The starting design was a nanobody modelled against a thioredoxin domain-containing protein from Paenibacillaceae, possibly a single domain of that protein. Structures and changes in binding alike came from computation, and none was measured.

Target sequence: MPLKEITEQELLQSLDSNQERQAVLFFTPMCGTCQVGERMLEVVEATGRSVPLYKLNINYAPKLREQWRIESVPGVAVMQGGELLHKEYAMRSVDHLFEYLREDKLYPV

Starting nanobody: QVQLVESGGGLVQVGGSLRLSCVVSGSFDSYVLIGWYRQAPGKRREMVADISWGGYLYYAGSVKGRFTISRDNAKKTSYLQMNNVKPEDTGVYYCRLVLDAVYWGQGTQVTVSS

A model of the two together, with the target as the first chain:
Amino acid sequence: MPLKEITEQELLQSLDSNQERQAVLFFTPMCGTCQVGERMLEVVEATGRSVPLYKLNINYAPKLREQWRIESVPGVAVMQGGELLHKEYAMRSVDHLFEYLREDKLYPV
Amino acid sequence: QVQLVESGGGLVQVGGSLRLSCVVSGSFDSYVLIGWYRQAPGKRREMVADISWGGYLYYAGSVKGRFTISRDNAKKTSYLQMNNVKPEDTGVYYCRLVLDAVYWGQGTQVTVSS
């Protein structure tokens, strides 16, 4: 299944109303490394053991880009409510991505 | 080429035990998850148990306390120990590996008889 694309406004509304962890892939169209990263995340989603995964076109996400200092694409942000828990730019492998995206990951502090 | 071969299925009486094995062939150093799914006739395939490379265990609520997943990473083998089986455990049991994609075995039939 392709990752569900959301808008910045949809995500901001979700952060206000949803206290469960979720993750977003920041991408741009015509970005080959973003396409590779998305394919890896599709495998992570297919495990059935990850937090909800979405993708967001960074060109239309100026608030979160600035707030979370999203400096590169592809970039994966893990969040709970309005709090950024982890930011990852290295799309090394599916098992590497799964380690911080699994639903039972403990984020200390 | 990654291939998964299940074995150990068969007929088992209610309350009995059965051990399933899944041998994975192919060249890889690690994986995301290895586990077991099952499908009863007319029903959707459902998760039974998973174990991550790091050793995190996941069980369906309906089998928790009765089934135990284990693995031998050196032999690229996963095991499902099924104890105190019930009629609702009848189905085809599939090994699943998550690596760079999701891989499935051909399945092994488990039939629980009273």
């Amino acid at each position: 299944m392709p990752l569900k694309e959301i808008t910045e406004q949809e995500l901001l509304q979700s952060l206000d109303s949803n206290q469960e962890r979720q993750a977003v892939l920041f991408f741009t169209p015509m970005c080959g490394t973003c396409q590779v990263g998305e394919r890896m995340l599709e495998v992570v989603e297919a495990t059935g053991r990850s937090v909800p995964l979405y993708k967001l076109n960074i060109n239309y996400a100026p608030k979160l880009r600035e707030q979370w200092r999203i400096e590169s694409v592809p970039g994966v942000a893990v969040m709970q409510g309005g709090e950024l828990l982890h930011k990852e730019y290295a799309m090394r492998s599916v098992d590497h991505l799964f380690e911080y995206l699994r639903e039972d990951k403990l984020y200390p502090v | 080429q990654v291939q998964l071969v299940e074995s150990g299925g068969g007929l088992v009486q209610v309350g009995g035990s059965l051990r399933l094995s899944c041998v994975v062939s192919g060249s890889f150093d690690s994986y995301v998850l290895i586990g077991w799914y099952r499908q009863a006739p007319g029903k959707r395939r459902e998760m039974v148990a998973d174990i991550s490379w790091g050793g995190y265990l996941y069980y369906a609520g309906s089998v928790k306390g009765r089934f135990t997943i284990s693995r031998d990473n050196a032999k690229k083998t996963s095991y499902l120990q099924m104890n105190n089986v019930k009629p609702e455990d009848t189905g085809v049991y599939y090994c699943r590996l998550v690596l760079d994609a999701v891989y499935w075995g051909q399945g092994t039939q488990v039939t629980v008889s009273s």

Residues are numbered sequentially along each chain, without an antibody scheme, and belong to the nanobody unless marked as the target's. The nanobody sat across a helical surface and its adjoining loops. In CDR1, Val32 packed against target Val94, Asp95 and Phe98, Leu33 lay against target Thr47, Arg49 and Phe98, and Ser30 hydrogen-bonded to target Asp95. In CDR2, Tyr56 and Tyr58 hydrogen-bonded to target Arg102 and Asp104, respectively. In CDR3, Arg96 hydrogen-bonded to the backbone of target Ala46 and Thr47, and Val98 rested on that threonine.

The first design combined Ser52Leu in CDR2 with Asp100Leu in CDR3, and the predicted verdict was reduced binding. Leu52 packed against target Phe98, which the serine had only grazed, while position 100 stayed peripheral. However, Leu33 lost its packing on target Arg49 and Phe98, and Tyr56 its packing on target Arg102. The larger side chain may have displaced its neighbours. The starting design remained the running best.

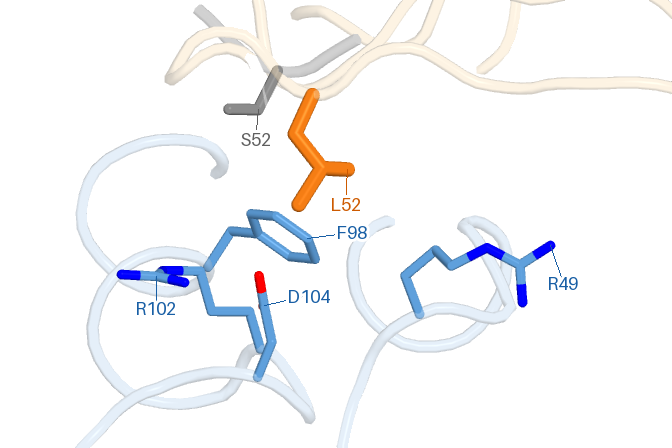
Ser52Leu is shown near target Arg49, Phe98, Arg102 and Asp104, with the old side chain gray, the new one orange and target residues blue. Each close-up shows one of several predicted models, with close polar atoms joined by dashes; the discussion ignores those that don't recur across predictions.

Predicted binding with Leu33Ser and Tyr58His worsened sharply. The model could not place this design reliably, so its contacts were unknown. Serine removed most of a hydrophobic side chain central to the interface, and histidine had less reach than the tyrosine that had spanned target Arg49 and Asp104. Either loss could have mattered, and the pair was dropped.

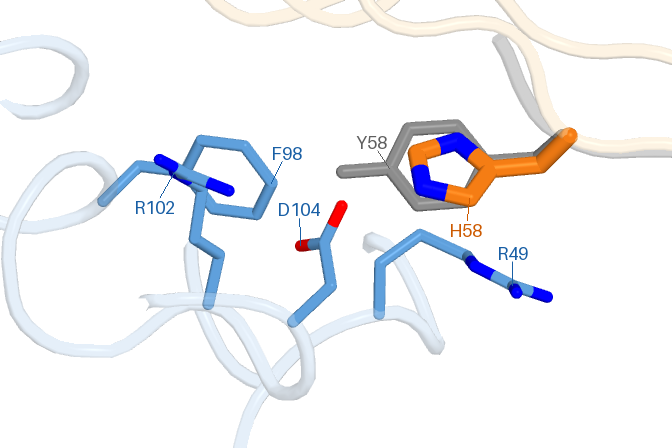
Tyr58His is overlaid on the earlier pose, near target Arg49, Phe98, Arg102 and Asp104.

With Leu99Ala and Asp100Pro in place, modelled binding was weaker than for the running best. Both original CDR3 residues had only brushed target Val43 and Val94, and the new design had no dependable pose. With so little direct contact to lose, a change in loop shape was a plausible cause, since proline restricts the backbone. Neither mutation was kept.

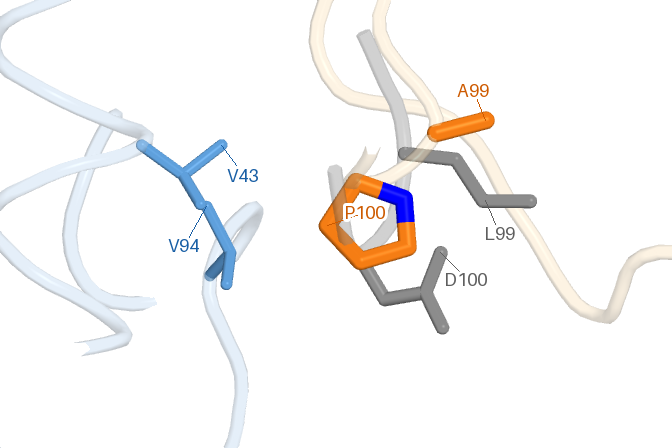
Leu99Ala and Asp100Pro are shown with target Val43 and Val94.

Asp100Pro together with Ala101Glu seemed to diminish predicted affinity, and this pair was also set aside. Ala101 had made only glancing contact with target Val43, and again the pose was uncertain. Proline was common to this design and the previous one, but a charged glutamate near a hydrophobic valine could also have been unfavourable.

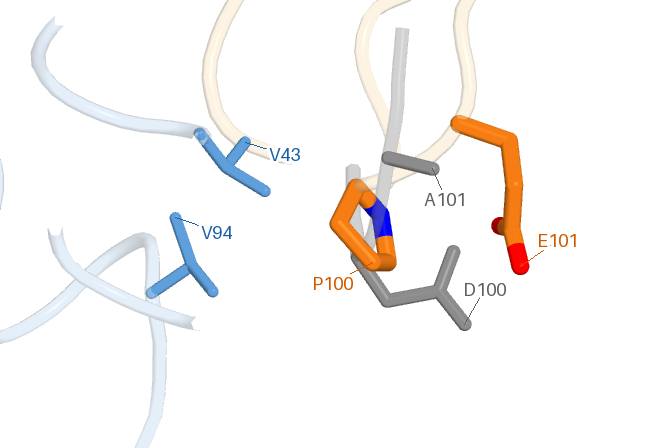
Asp100Pro and Ala101Glu are shown with target Val43 and Val94.

What Val98Glu and Asp100Asn did to computed binding was weaken it greatly. No trustworthy pose emerged. Val98 had packed against target Thr47, so glutamate probably brought a charge into a spot suited to a small nonpolar group. The change at the peripheral position 100 was chemically milder, though its share could not be separated. The running best stood.

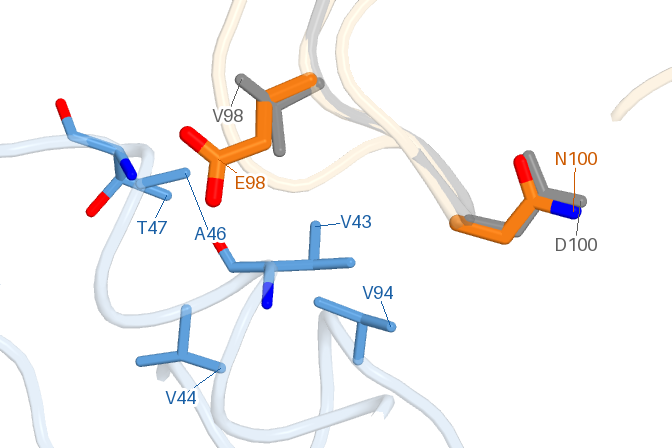
Val98Glu and Asp100Asn are overlaid on the earlier pose, with target Val43, Val44, Ala46, Thr47 and Val94.

The predicted verdict on Gly54Arg and Tyr56Asn, both in CDR2, was improved binding. Gly54 had made no lasting contact, whereas arginine formed salt bridges with target Asp95 and Glu99 and packed along the glutamate. Asn56 gave up the tyrosine's hydrogen bond and packing with target Arg102. A long, positive side chain reaching acidic residues on neighbouring helical turns was the likelier source of the gain, although the mutations were not tested apart. Both entered the running best.

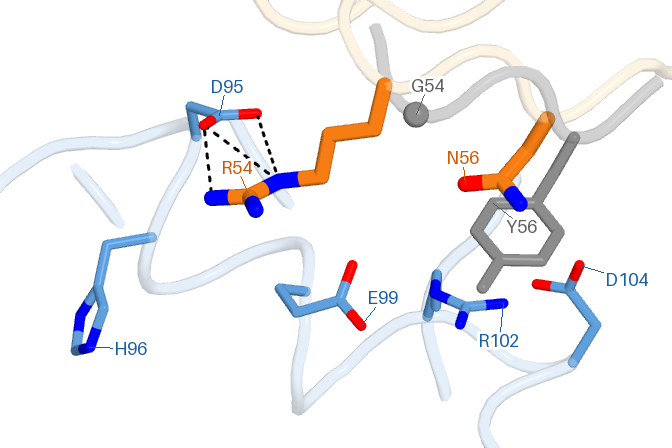
Gly54Arg and Tyr56Asn are shown with target Asp95, His96, Glu99, Arg102 and Asp104.

Modelled binding with Arg54Ser and Asp100Phe worsened. Serine could hydrogen-bond to target Glu99, but the salt bridges to that residue and target Asp95 were gone. Phe100, like the aspartate, scarcely reached target Val43, so its hydrophobic ring apparently offered no compensation. Arg54 and Asp100 were retained.

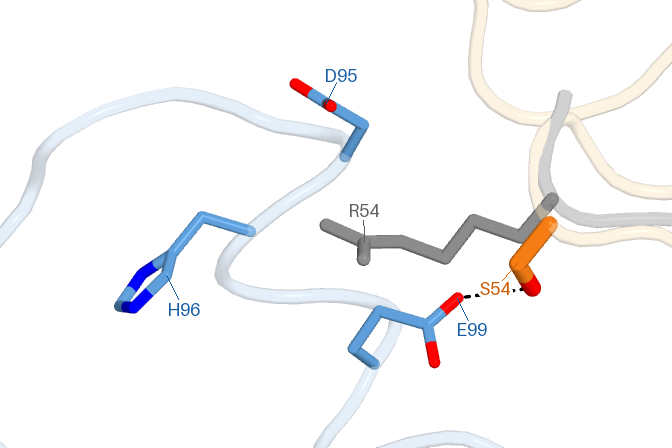
Arg54Ser is shown with target Asp95, His96 and Glu99.

With Leu33His and Asp50Glu in place, predicted binding was far weaker than for the running best, and the design was discarded. Its pose was too uncertain to interpret. Leu33 had packed against target Thr47 and Phe98, and histidine, like serine earlier, may have been too polar for that surface. Lengthening CDR2's Asp50, which lay just at the edge of target Arg49, could also have crowded the site.

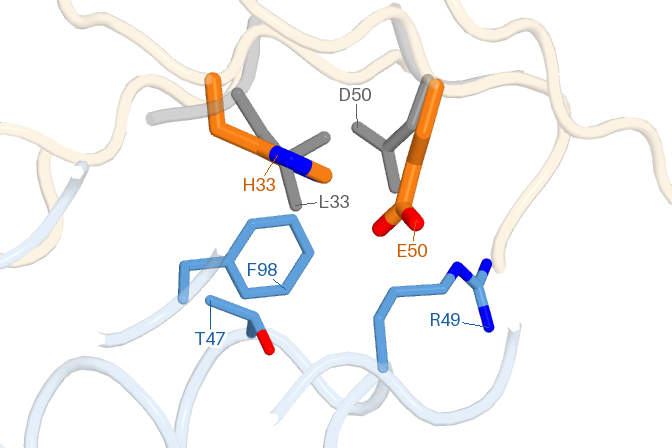
Leu33His and Asp50Glu are overlaid on the earlier pose, with target Thr47, Arg49 and Phe98.

Arg54Ser paired with Leu99Ser seemed to lower computed affinity. This time Ser54 hardly touched target Glu99, while position 99 kept its slight contact with target Val43 and Val94. Both designs that removed Arg54 had now lost its salt bridges and fared worse, which supported its value without isolating it. The running best was unchanged.

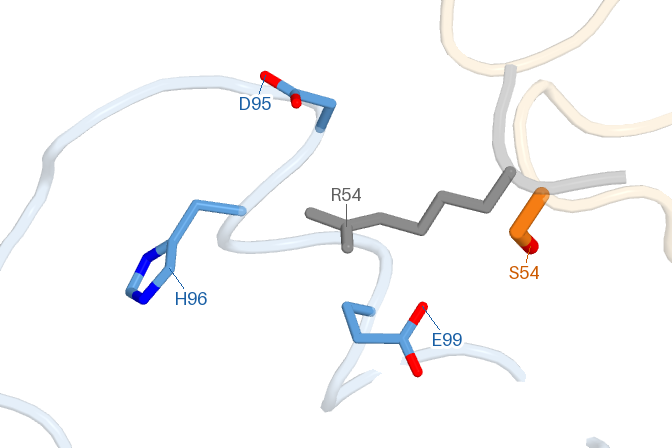
Arg54Ser is shown beside target Asp95, His96 and Glu99.

What Arg96Lys and Asp100Gln did to predicted binding was strengthen it. Lysine kept the hydrogen bond to the backbone of target Thr47 but lost the one to target Ala46, along with the packing on the threonine. Gln100 stayed marginal. Elsewhere Tyr58 lost its hydrogen bond to target Asp104, while Asp50, Ser52 and Trp53 gained packing on target Arg49, Phe98 and Asp95, respectively. The benefit may therefore have come from CDR2 settling closer. Both mutations were carried forward.

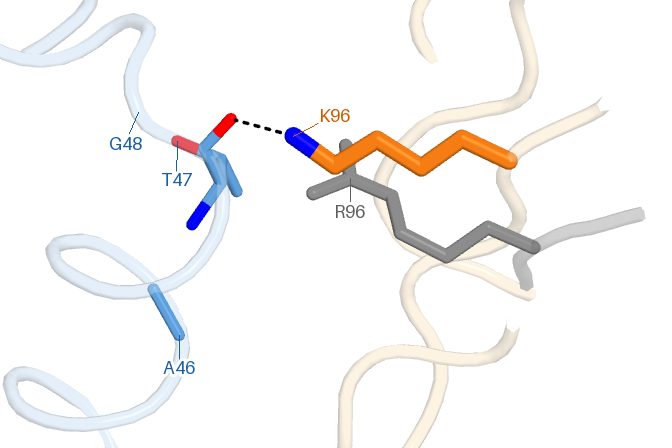
Arg96Lys is shown with target Ala46, Thr47 and Gly48.

The modelled verdict on Leu99Val and Gln100Asp was reduced binding. Neither position had much contact before or after. Elsewhere the design regained polar interactions with target Ala46, Glu99 and Asp104, but Asp50 lost its salt bridge and packing with target Arg49, and framework Met47 lost its packing there too. This suggested that enclosing the target arginine was worth more than the recovered bonds. The pair was not adopted.

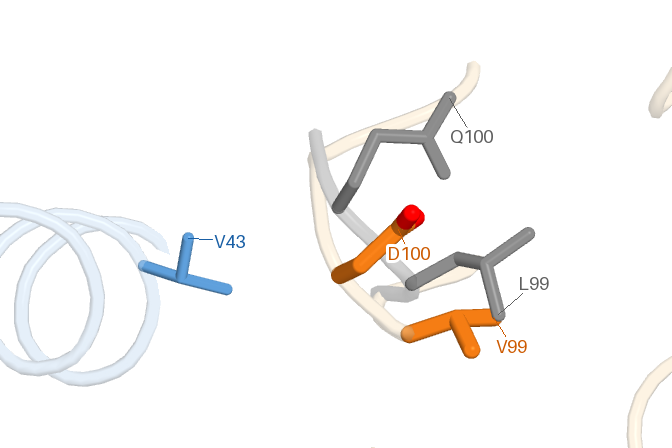
Leu99Val and Gln100Asp are shown with target Val43.

Predicted binding with Ser30Asn and Leu57Ile improved. By this stage Ser30 no longer held its original hydrogen bond to target Asp95, and the longer asparagine restored it. Position 57 in CDR2 went from grazing target Asp104 to having no consistent contact. The amide's reach was the more evident explanation, though an indirect effect of isoleucine remained possible. This design became the running best.

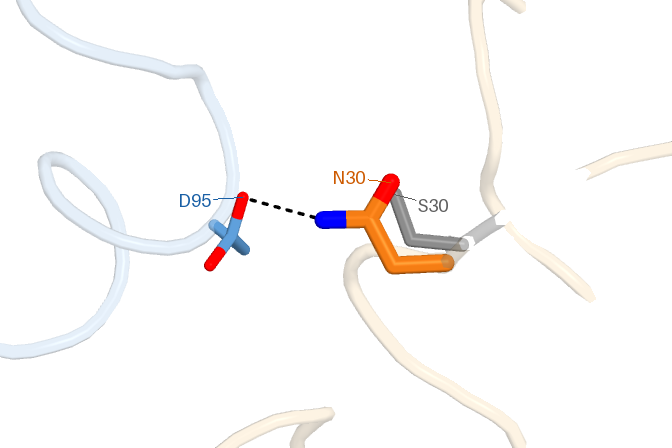
Ser30Asn is shown with target Asp95.

With Asp29Ser and Asn30Ser in place, computed binding was much weaker than for the running best. Position 29 made no steady contact in either form, but Ser30 lost the hydrogen bond to target Asp95. Leu33 and Asp50 also stopped packing on target Arg49, as did Ser52 on target Phe98. Such widespread losses hinted that this part of CDR1 helped seat the whole interface. Asp29 and Asn30 stayed.

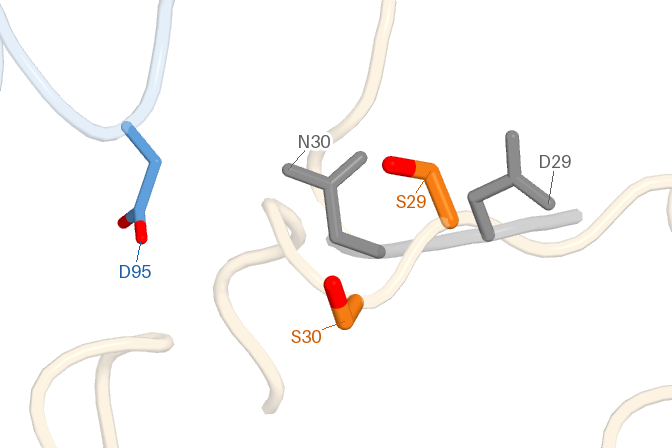
Asp29Ser and Asn30Ser are shown with target Asp95.

Tyr31Phe with Leu99Ile seemed to diminish predicted affinity greatly, and both were rejected. Position 31 only skimmed target Asp95 and position 99 only skimmed target Val43, before and after, so their own contacts did not explain the drop. Asn30 and Ser52 did lose their hydrogen bonds to target Asp95 and Glu99, respectively, perhaps through small shifts in the loops.

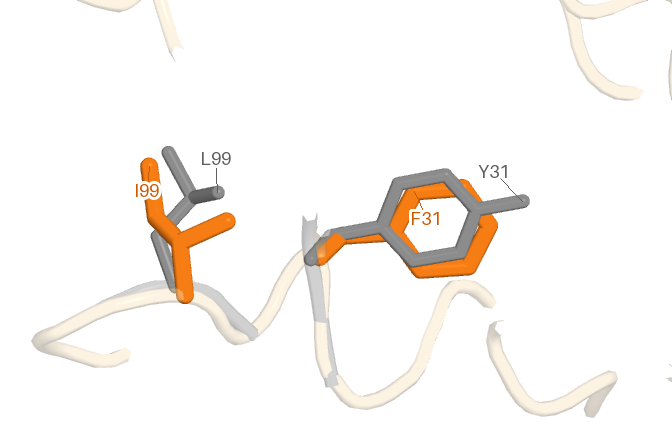
Tyr31Phe and Leu99Ile are shown, with no target residue close enough to be drawn.

What Leu33Met and Asn56Tyr did to modelled binding was weaken it markedly. Methionine touched the same target residues as leucine. Asn56 had by now formed hydrogen bonds to target Glu99 and Arg102, and tyrosine kept only the former, while still packing on the arginine. Hydrogen bonds to target Ala46 and Asp104 returned, but Met47 and Asp50 again lost their hold on target Arg49. Either bulkier side chain might have disturbed that arrangement, and neither was kept.

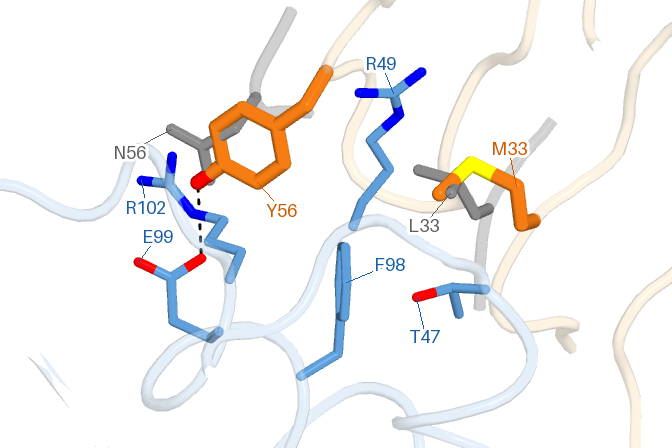
Leu33Met and Asn56Tyr are shown with target Thr47, Arg49, Phe98, Glu99 and Arg102.

The predicted verdict on Ser52Gln and Tyr58Asp was essentially unchanged binding. The pose shifted. Gln52 still packed on target Phe98 but hydrogen-bonded to target Asp104 instead of Glu99, and Asp58 formed a salt bridge with target Arg49. Against this, Asn30 lost its hydrogen bond, Leu33 left target Thr47 and Phe98, and Arg54 came close to the like charge of target Arg102. Gains and losses apparently cancelled, and the running best stood.

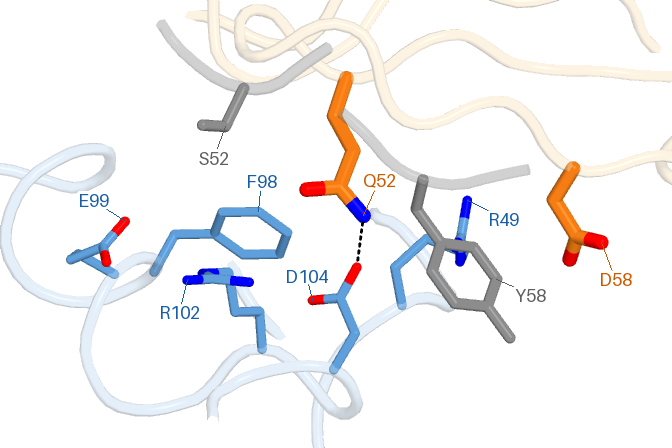
Ser52Gln and Tyr58Asp are shown with target Arg49, Phe98, Glu99, Arg102 and Asp104.

The best design overall carried Ser30Asn, Gly54Arg, Tyr56Asn, Leu57Ile, Arg96Lys and Asp100Gln. It had a confidently modelled interface and was predicted to bind far better than the starting design.

Final nanobody: QVQLVESGGGLVQVGGSLRLSCVVSGSFDNYVLIGWYRQAPGKRREMVADISWRGNIYYAGSVKGRFTISRDNAKKTSYLQMNNVKPEDTGVYYCKLVLQAVYWGQGTQVTVSS

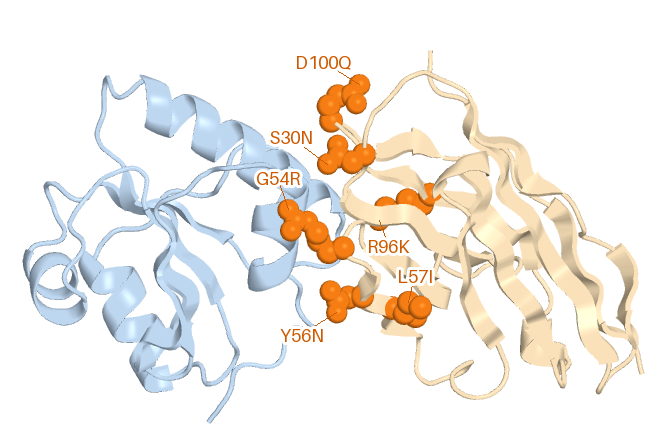
The whole final complex is shown with the target pale blue, the nanobody pale orange and the side chains that differ from the start as orange spheres.

On this target, the predictions favoured a nonpolar centre bordered by matched polar groups. Val32, Leu33 and Val98 covered target Val94, Phe98 and Thr47, with a small Ser52 alongside. The acidic edge suited a long positive side chain and amide donors: Arg54 formed a salt bridge with target Asp95 and packed on target His96 and Glu99, Asn30 bonded to target Asp95, and Asn56 linked target Glu99 and Arg102. Target Arg49 was best surrounded by Met47, Tyr58 and an acidic Asp50, while Lys96 supplied a donor to the backbone of target Thr47.

Because mutations came in pairs, individual assignments remained inferences. The predictions argued against polar replacements at nanobody positions 33 and 98, shortening Arg54 or Asn30, and proline or large hydrophobic residues at position 100. Every design that altered Leu99 was also predicted to bind less well, despite its slight contact. Above all, they disfavoured gaining a new contact at the cost of the existing packing around target Arg49 and Phe98.